# Changing a minibinder against the FAD assembly factor SdhE

The starting design was a helical minibinder of 69 residues, set against the bacterial FAD assembly factor SdhE. All structures and outcomes described here were predicted by computer, and none was measured.

Target sequence: MMIDLPDADLSPRRKRLIFRSDHRGTKEMDLLLGSFARKHIATMDEAMVDRFEVLLEMSDPDLYHWITGQEPTPPEWDDALMDMLKAHRYR

Starting design: QNIVKFKSAEEALEYIRERYGLPPKAADYAYFAYLDSAERRGVTEEEVLERFDEDVVRKYIRDYFRRNQ

Folding the sequences together gives this model.
């Protein structure tokens, strides 16, 4: 929901995840993760939301390098969520 | 003095909206910015809800309107 979504449709948990995605500390990661969360959070099932929440605890340099292919994605993160992030276009 | 207790995020969000006369977007921002600030200090959402500091949330309410003028 944040600024761009209807007021009543998301749980506080999902709204918090959008907030965390938007406030990473660098412009690039704010854009990448923020736009990803705004696009997908409402339609994720609970298992994917759980996974996304854990992913947001990772360091942004690590996430960025995996998502952009600058480093190999660790096997424990080479999953459907990471595939969606690698395919995400945020310009 | 300005400490309030809530049982849930929903209760806190409703309180912020009504107490300060805010649109939902402003209340959402202020609450989650408060939680983010607390987390950086090692304070959990449960602890924030148990001792909700209205001075802190007012700071983030002012921040919201400064950013969105």

The binder sat mainly on its second helix. Its Phe32 lay against target Pro12, Lys15, Arg16 and Phe19, while its Tyr29, Ala33 and Asp36 also met Phe19. Binder Asp28 formed a salt bridge with target Lys15, as did binder Glu39 and Glu45 with target Arg16. From the binder's first helix, Ala9, Glu10 and Leu13 covered target Pro12. Each trial changed the baseline, the best design so far, and was compared with it.

Trial 1. Lys25 was changed to Glu, Ser37 to Ala and Phe52 to Leu. Of the two designs, the better predicted binder was the variant. Lys25, in the second helix, had only brushed the target's N-terminal stretch, and none of the new residues made a lasting contact. The binder shifted, however: its Tyr29 reached target His23, its Glu39 left the like-charged target Glu57, and its Glu45 lost target Arg16. No single change could be credited, and all three were carried forward.

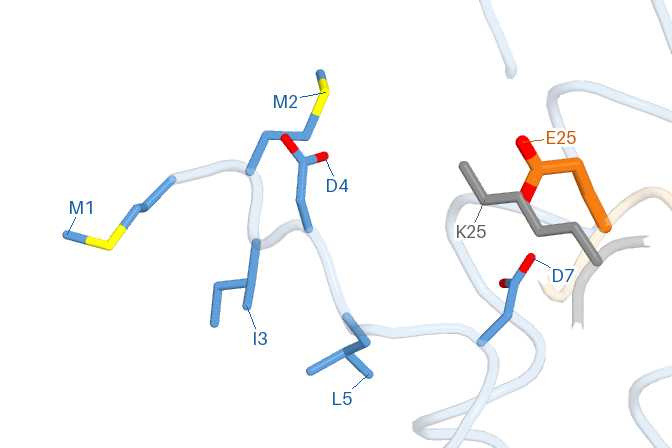
Lys25 to Glu, with the old side chain in gray, the new one in orange, and target residues including Met2, Ile3, Asp4 and Asp7 in blue. Throughout, dashed lines are the polar contacts of just the one model drawn; the text goes by what most predictions agree on, which may be fewer bonds.

Trial 2. Carrying Leu35 to Lys, the modelled complex appeared far less stable than the baseline. Leu35, in the second helix, had rested against target Arg16, and the variant could not be placed reliably. A positive lysine was probably repelled by that arginine.

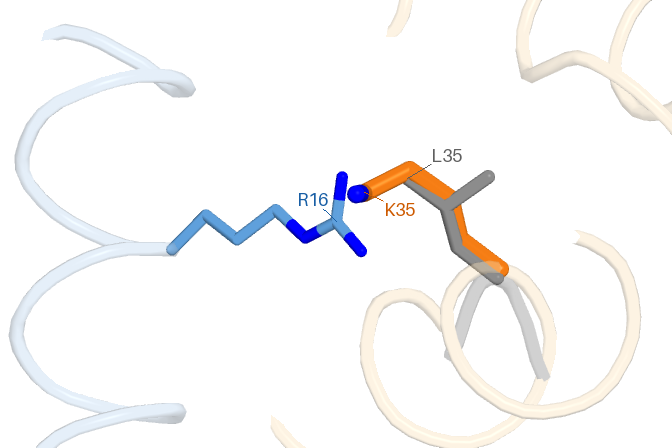
Leu35 to Lys beside target Arg16, overlaid on the baseline pose.

Trial 3. For Glu25 to Lys, Phe32 to Asn and Glu47 to Gly, the takeaway was that predicted binding deteriorated sharply. No dependable pose emerged. Only Phe32 had touched the target steadily, making the loss of its ring the likeliest cause, although glycine may also have weakened the third helix.

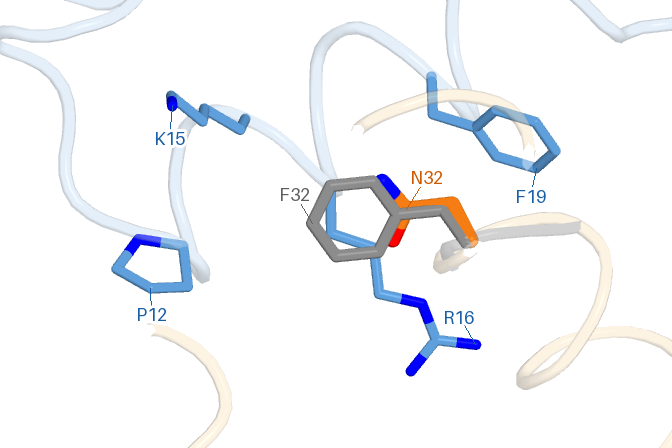
Phe32 to Asn among target Pro12, Lys15, Arg16 and Phe19, overlaid on the baseline pose.

Trial 4. With Phe32 to Leu alone, the binder was expected to fall far short of the baseline. Its position on the target became uncertain. Leucine is also hydrophobic, so the space between target Pro12 and Phe19 apparently needed the size or flat face of the ring.

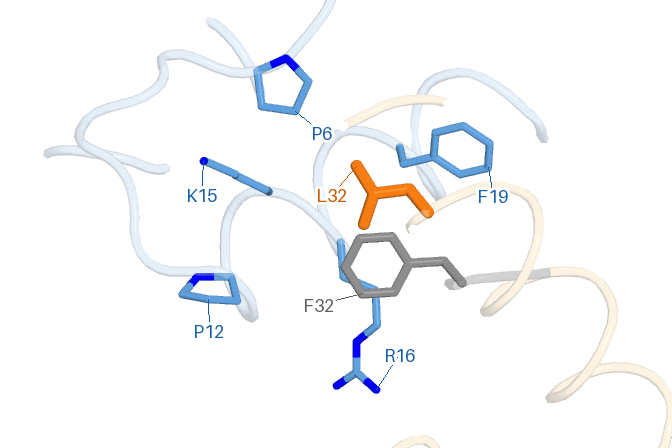
Phe32 to Leu with target Pro12, Lys15, Arg16 and Phe19.

Trial 5. Between the baseline and the Glu10 to Asn variant, neither was predicted to bind better. Both side chains lay against target Pro12, suggesting that this contact did not depend on charge.

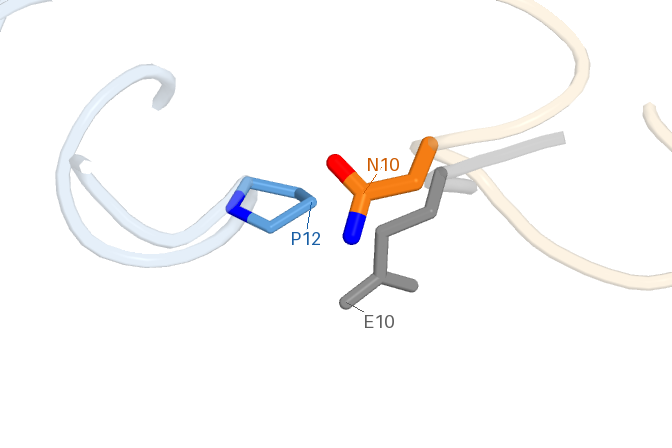
Glu10 to Asn beside target Pro12.

Trial 6. Carrying Pro23 to Ser, Pro24 to Ser and Leu52 to Phe, the modelled complex appeared less stable than the baseline. None of these positions held a target contact before or after, so contacts did not explain the result. The prolines may have stiffened the entry to the second helix.

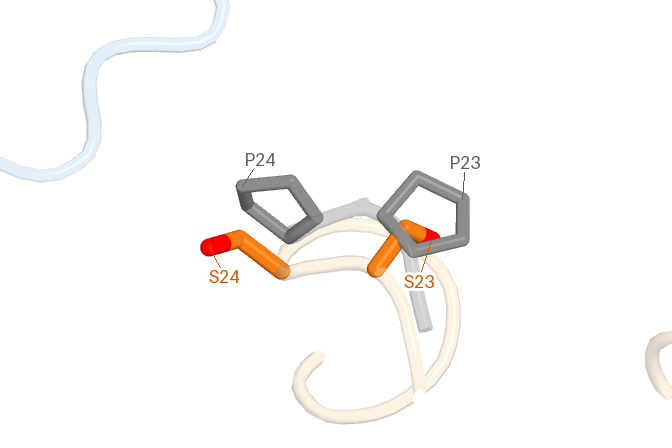
Pro23 to Ser and Pro24 to Ser, with no target residue near enough to draw.

Trial 7. With Pro23 to Ser, Glu47 to Gln and Asp63 to Glu, predicted binding deteriorated. These positions, in a loop and the third and fourth helices, engaged the target in neither design. The change at Pro23, shared with the previous trial, was a suspect but was not isolated.

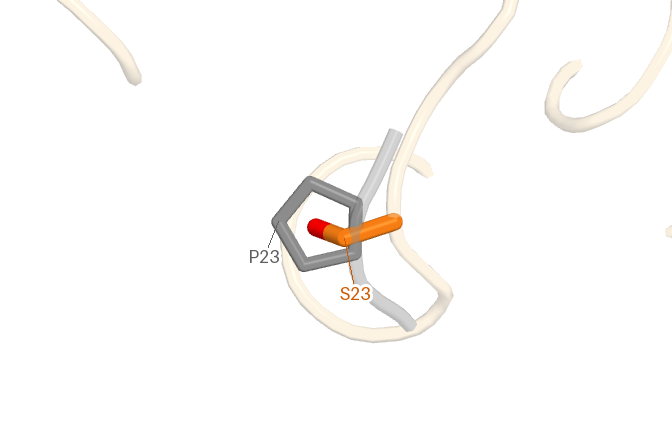
Pro23 to Ser, with no target residue within drawing range.

Trial 8. As long as Leu13 to Ile was included, the binder was expected to underperform the baseline. Leucine had touched target Pro12, whereas isoleucine did not hold that contact. Since the two are equal in size, the position of the branch probably mattered.

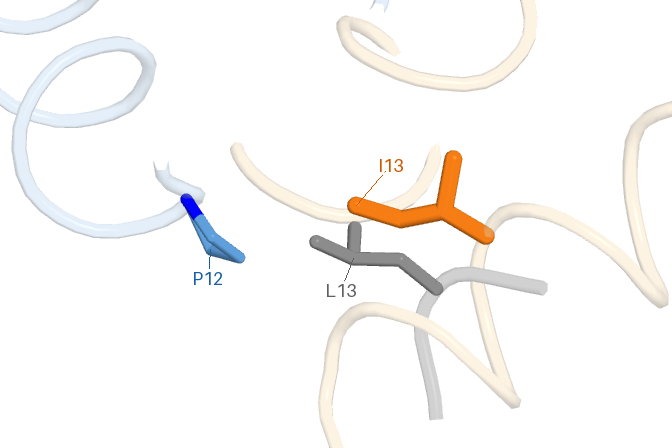
Leu13 to Ile near target Pro12.

Trial 9. Tyr29 was changed to Leu, Phe32 to His and Glu39 to Ala. Of the two designs, the baseline was by far the better predicted binder. The variant found no convincing pose, having given up the tyrosine against target Phe19 and His23, the central phenylalanine and a salt bridge to target Arg16. Trial 4 suggested that losing Phe32 could have been enough.

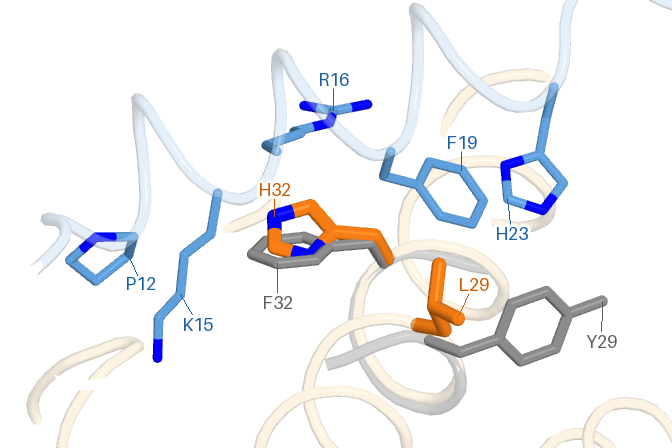
Phe32 to His and Tyr29 to Leu with target Pro12, Lys15, Arg16, Phe19 and His23, overlaid on the baseline pose.

Trial 10. Carrying Leu35 to Asp, the modelled complex appeared more stable than the baseline. Aspartate still lay against target Arg16 and added a salt bridge to it. Binder Glu45 regained its own bridge to that arginine, and binder Arg40 hydrogen-bonded to the backbone of target His23, which Tyr29 no longer touched. Together with the lysine result, this pointed to a preference for negative charge at position 35. The change was kept.

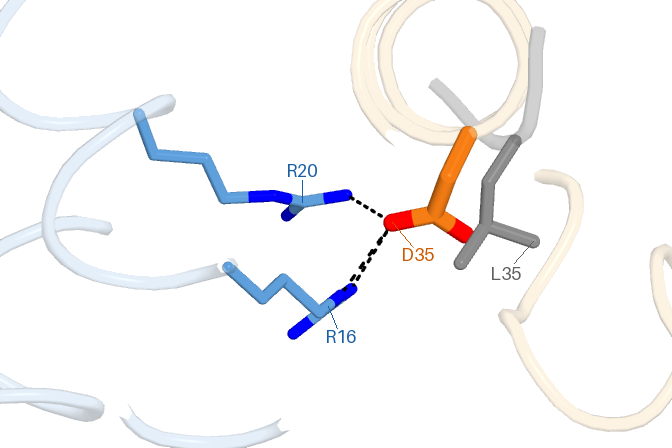
Leu35 to Asp beside target Arg16 and Arg20.

Trial 11. For Ala9 to Trp, the takeaway was a steep fall in predicted binding. The small alanine had fitted against target Pro12, and the variant had no trustworthy placement. There was probably no room for tryptophan's double ring.

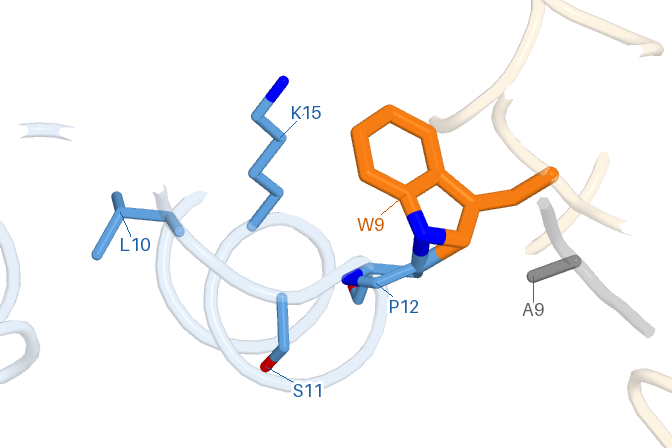
Ala9 to Trp with target Leu10, Ser11, Pro12 and Lys15.

Trial 12. With Asp35 to Ile, Glu39 to Tyr and Glu45 to Leu included, the binder was expected to trail the baseline badly. Asp35 and Glu45 had paired with target Arg16, and Glu39 by now with target Arg20. The variant could not be positioned with confidence, plausibly because nonpolar and aromatic side chains could not replace those salt bridges.

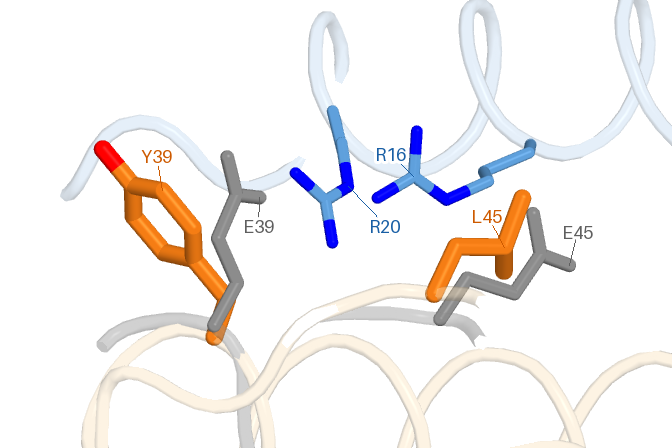
Glu39 to Tyr and Glu45 to Leu with target Arg16 and Arg20, overlaid on the baseline pose.

Trial 13. Of the baseline and the Leu13 to Met variant, the baseline was much the better predicted binder. Methionine still touched target Pro12, but binder Ala9 no longer did, and binder Asp35 stopped resting against target Arg16. The longer side chain may have disturbed how the helices were seated.

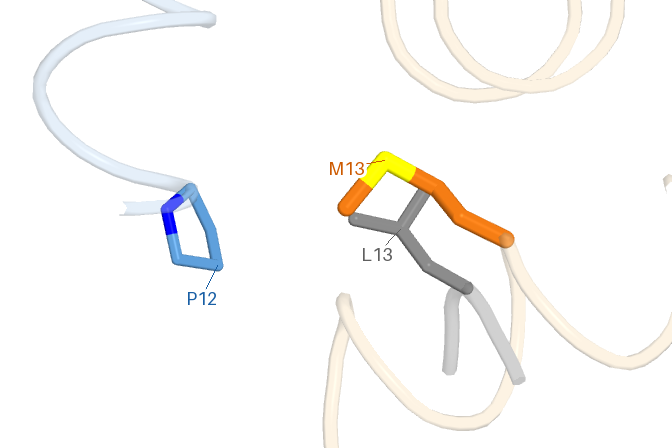
Leu13 to Met beside target Pro12.

Trial 14. Carrying Leu13 to Pro, Tyr29 to Trp and Asp36 to Ala, the modelled complex appeared far less stable than the baseline. Positions 29 and 36 still met target Phe19, but position 13 lost target Pro12, and binder Arg40 lost its hydrogen bond to target His23. Proline may have distorted the first helix, though its effect was not separated from the others.

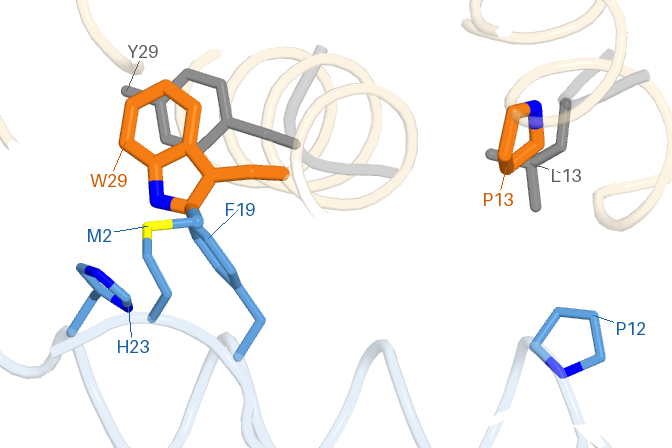
Tyr29 to Trp and Leu13 to Pro with target Pro12, Phe19 and His23.

Trial 15. With Asp28 to Leu, Glu39 to Lys and Glu45 to Lys, predicted binding deteriorated greatly. These acids had paired with target Lys15, Arg20 and Arg16 respectively. No reliable pose remained, as might follow from presenting lysines to an already positive surface.

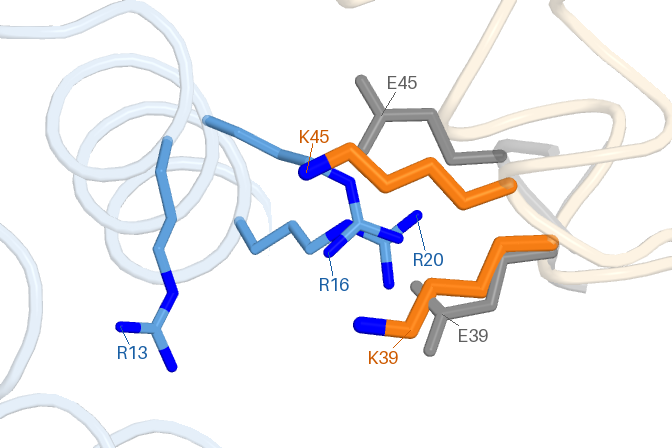
Glu39 to Lys and Glu45 to Lys with target Arg13, Arg16 and Arg20, overlaid on the baseline pose.

Trial 16. As long as Asp36 to Leu was included, the binder was expected to outbind the baseline. Aspartate had touched only target Phe19, whereas leucine also reached Arg20 and His23. A hydrophobic side chain probably suited these rings and the arginine's carbon stem better. Binder Asp35 no longer pressed against target Arg16 but retained the salt bridge. The change was carried forward.

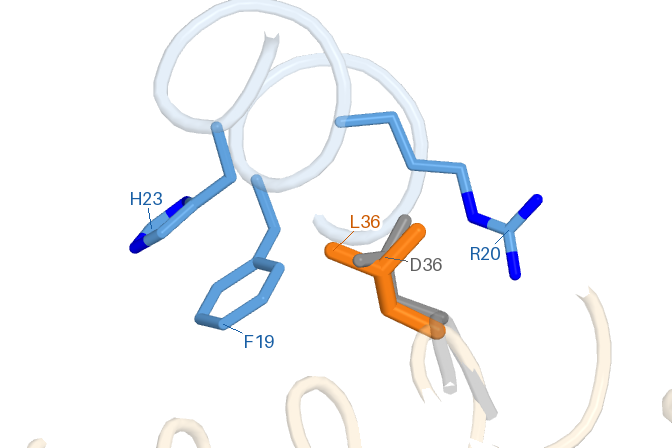
Asp36 to Leu among target Phe19, Arg20 and His23.

Trial 17. Glu10 was changed to Gln, Asp35 to Val and Glu45 to Ser. Of the two designs, the baseline was predicted to bind far better. Gln10 stayed on target Pro12, but Val35 and Ser45 made no lasting contact, where both acids had bridged to target Arg16, and Asp35 also to Arg20. Binder Glu39 gained a bridge to Arg16, but it and Leu36 no longer lay against Arg20. The lost charge pairs were the likeliest cause.

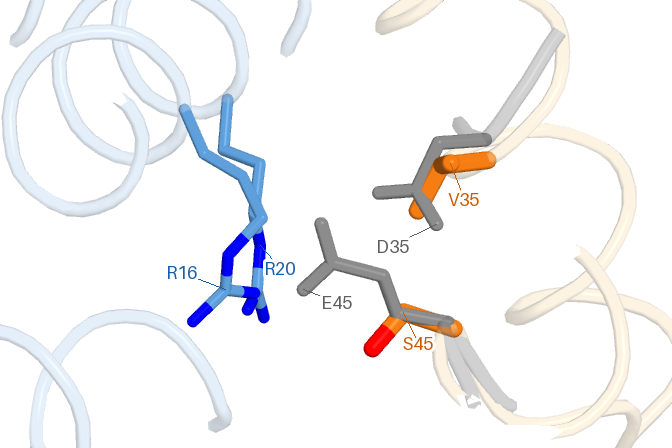
Asp35 to Val and Glu45 to Ser with target Arg16 and Arg20.

Trial 18. Carrying Asp35 to Leu, Leu36 to Asp and Leu52 to Phe, the modelled complex appeared much less stable than the baseline. With these starting residues restored, Leu35 touched target Arg16 without a salt bridge, Asp36 met only target Phe19, and position 52 stayed out of contact. Binder Glu39 switched from target Arg20 to Arg16, and binder Arg40 lost its hydrogen bond. The result agreed with the separate gains in trials 10 and 16.

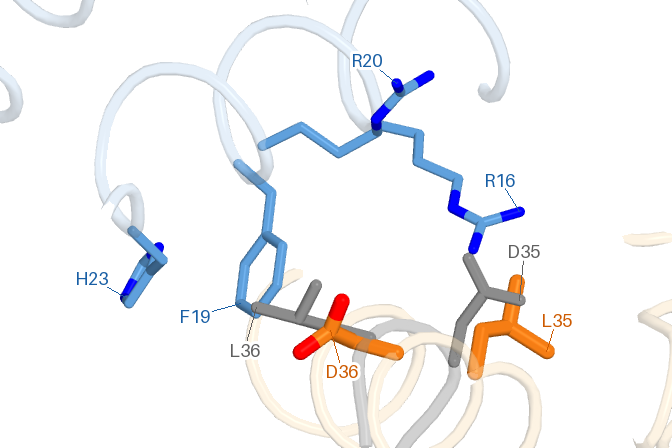
Leu36 to Asp and Asp35 to Leu with target Arg16, Phe19, Arg20 and His23.

Trial 19. For Glu10 to Gln alone, the takeaway was that predicted binding held steady. Glutamine only grazed target Pro12, so that contact seemed to contribute little. This also pointed to positions 35 and 45 as the source of the loss in trial 17.

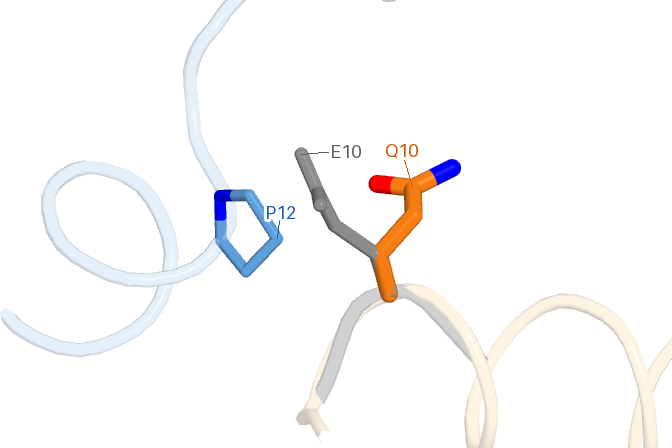
Glu10 to Gln near target Pro12.

The best design overall came from trial 16 and was predicted to bind far better than the start, with a confidently modelled interface. It carried Lys25 to Glu, Leu35 to Asp, Asp36 to Leu, Ser37 to Ala and Phe52 to Leu.

Final design: QNIVKFKSAEEALEYIRERYGLPPEAADYAYFAYDLAAERRGVTEEEVLERLDEDVVRKYIRDYFRRNQ

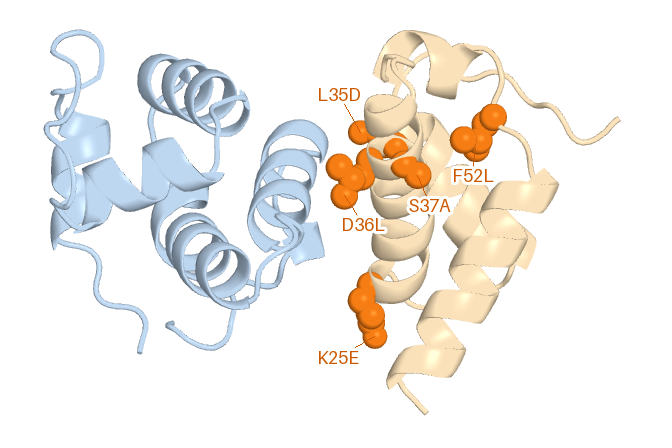
The final complex, with the target in pale blue, the binder in pale orange and the side chains that differ from the start as orange spheres.

The predictions favored a closely fitted hydrophobic center bordered by acids. At the center, binder Phe32 lay among target Pro12, Lys15, Arg16 and Phe19, with Tyr29 and Ala33 alongside, and leucine was preferred to aspartate at position 36, against target Phe19, Arg20 and His23. Target Pro12 was best served by a small residue at binder position 9 and leucine at 13, while position 10 tolerated neutral amides. Around this center, the favored acids were Asp28 facing target Lys15, and Asp35, Glu39 and Glu45 facing target Arg16 and Arg20, although only position 35 was tested alone. The predictions argued against replacing Phe32, adding bulk at position 9, reshaping Leu13, or stripping or reversing those negative charges, and more tentatively against losing the binder's Pro23.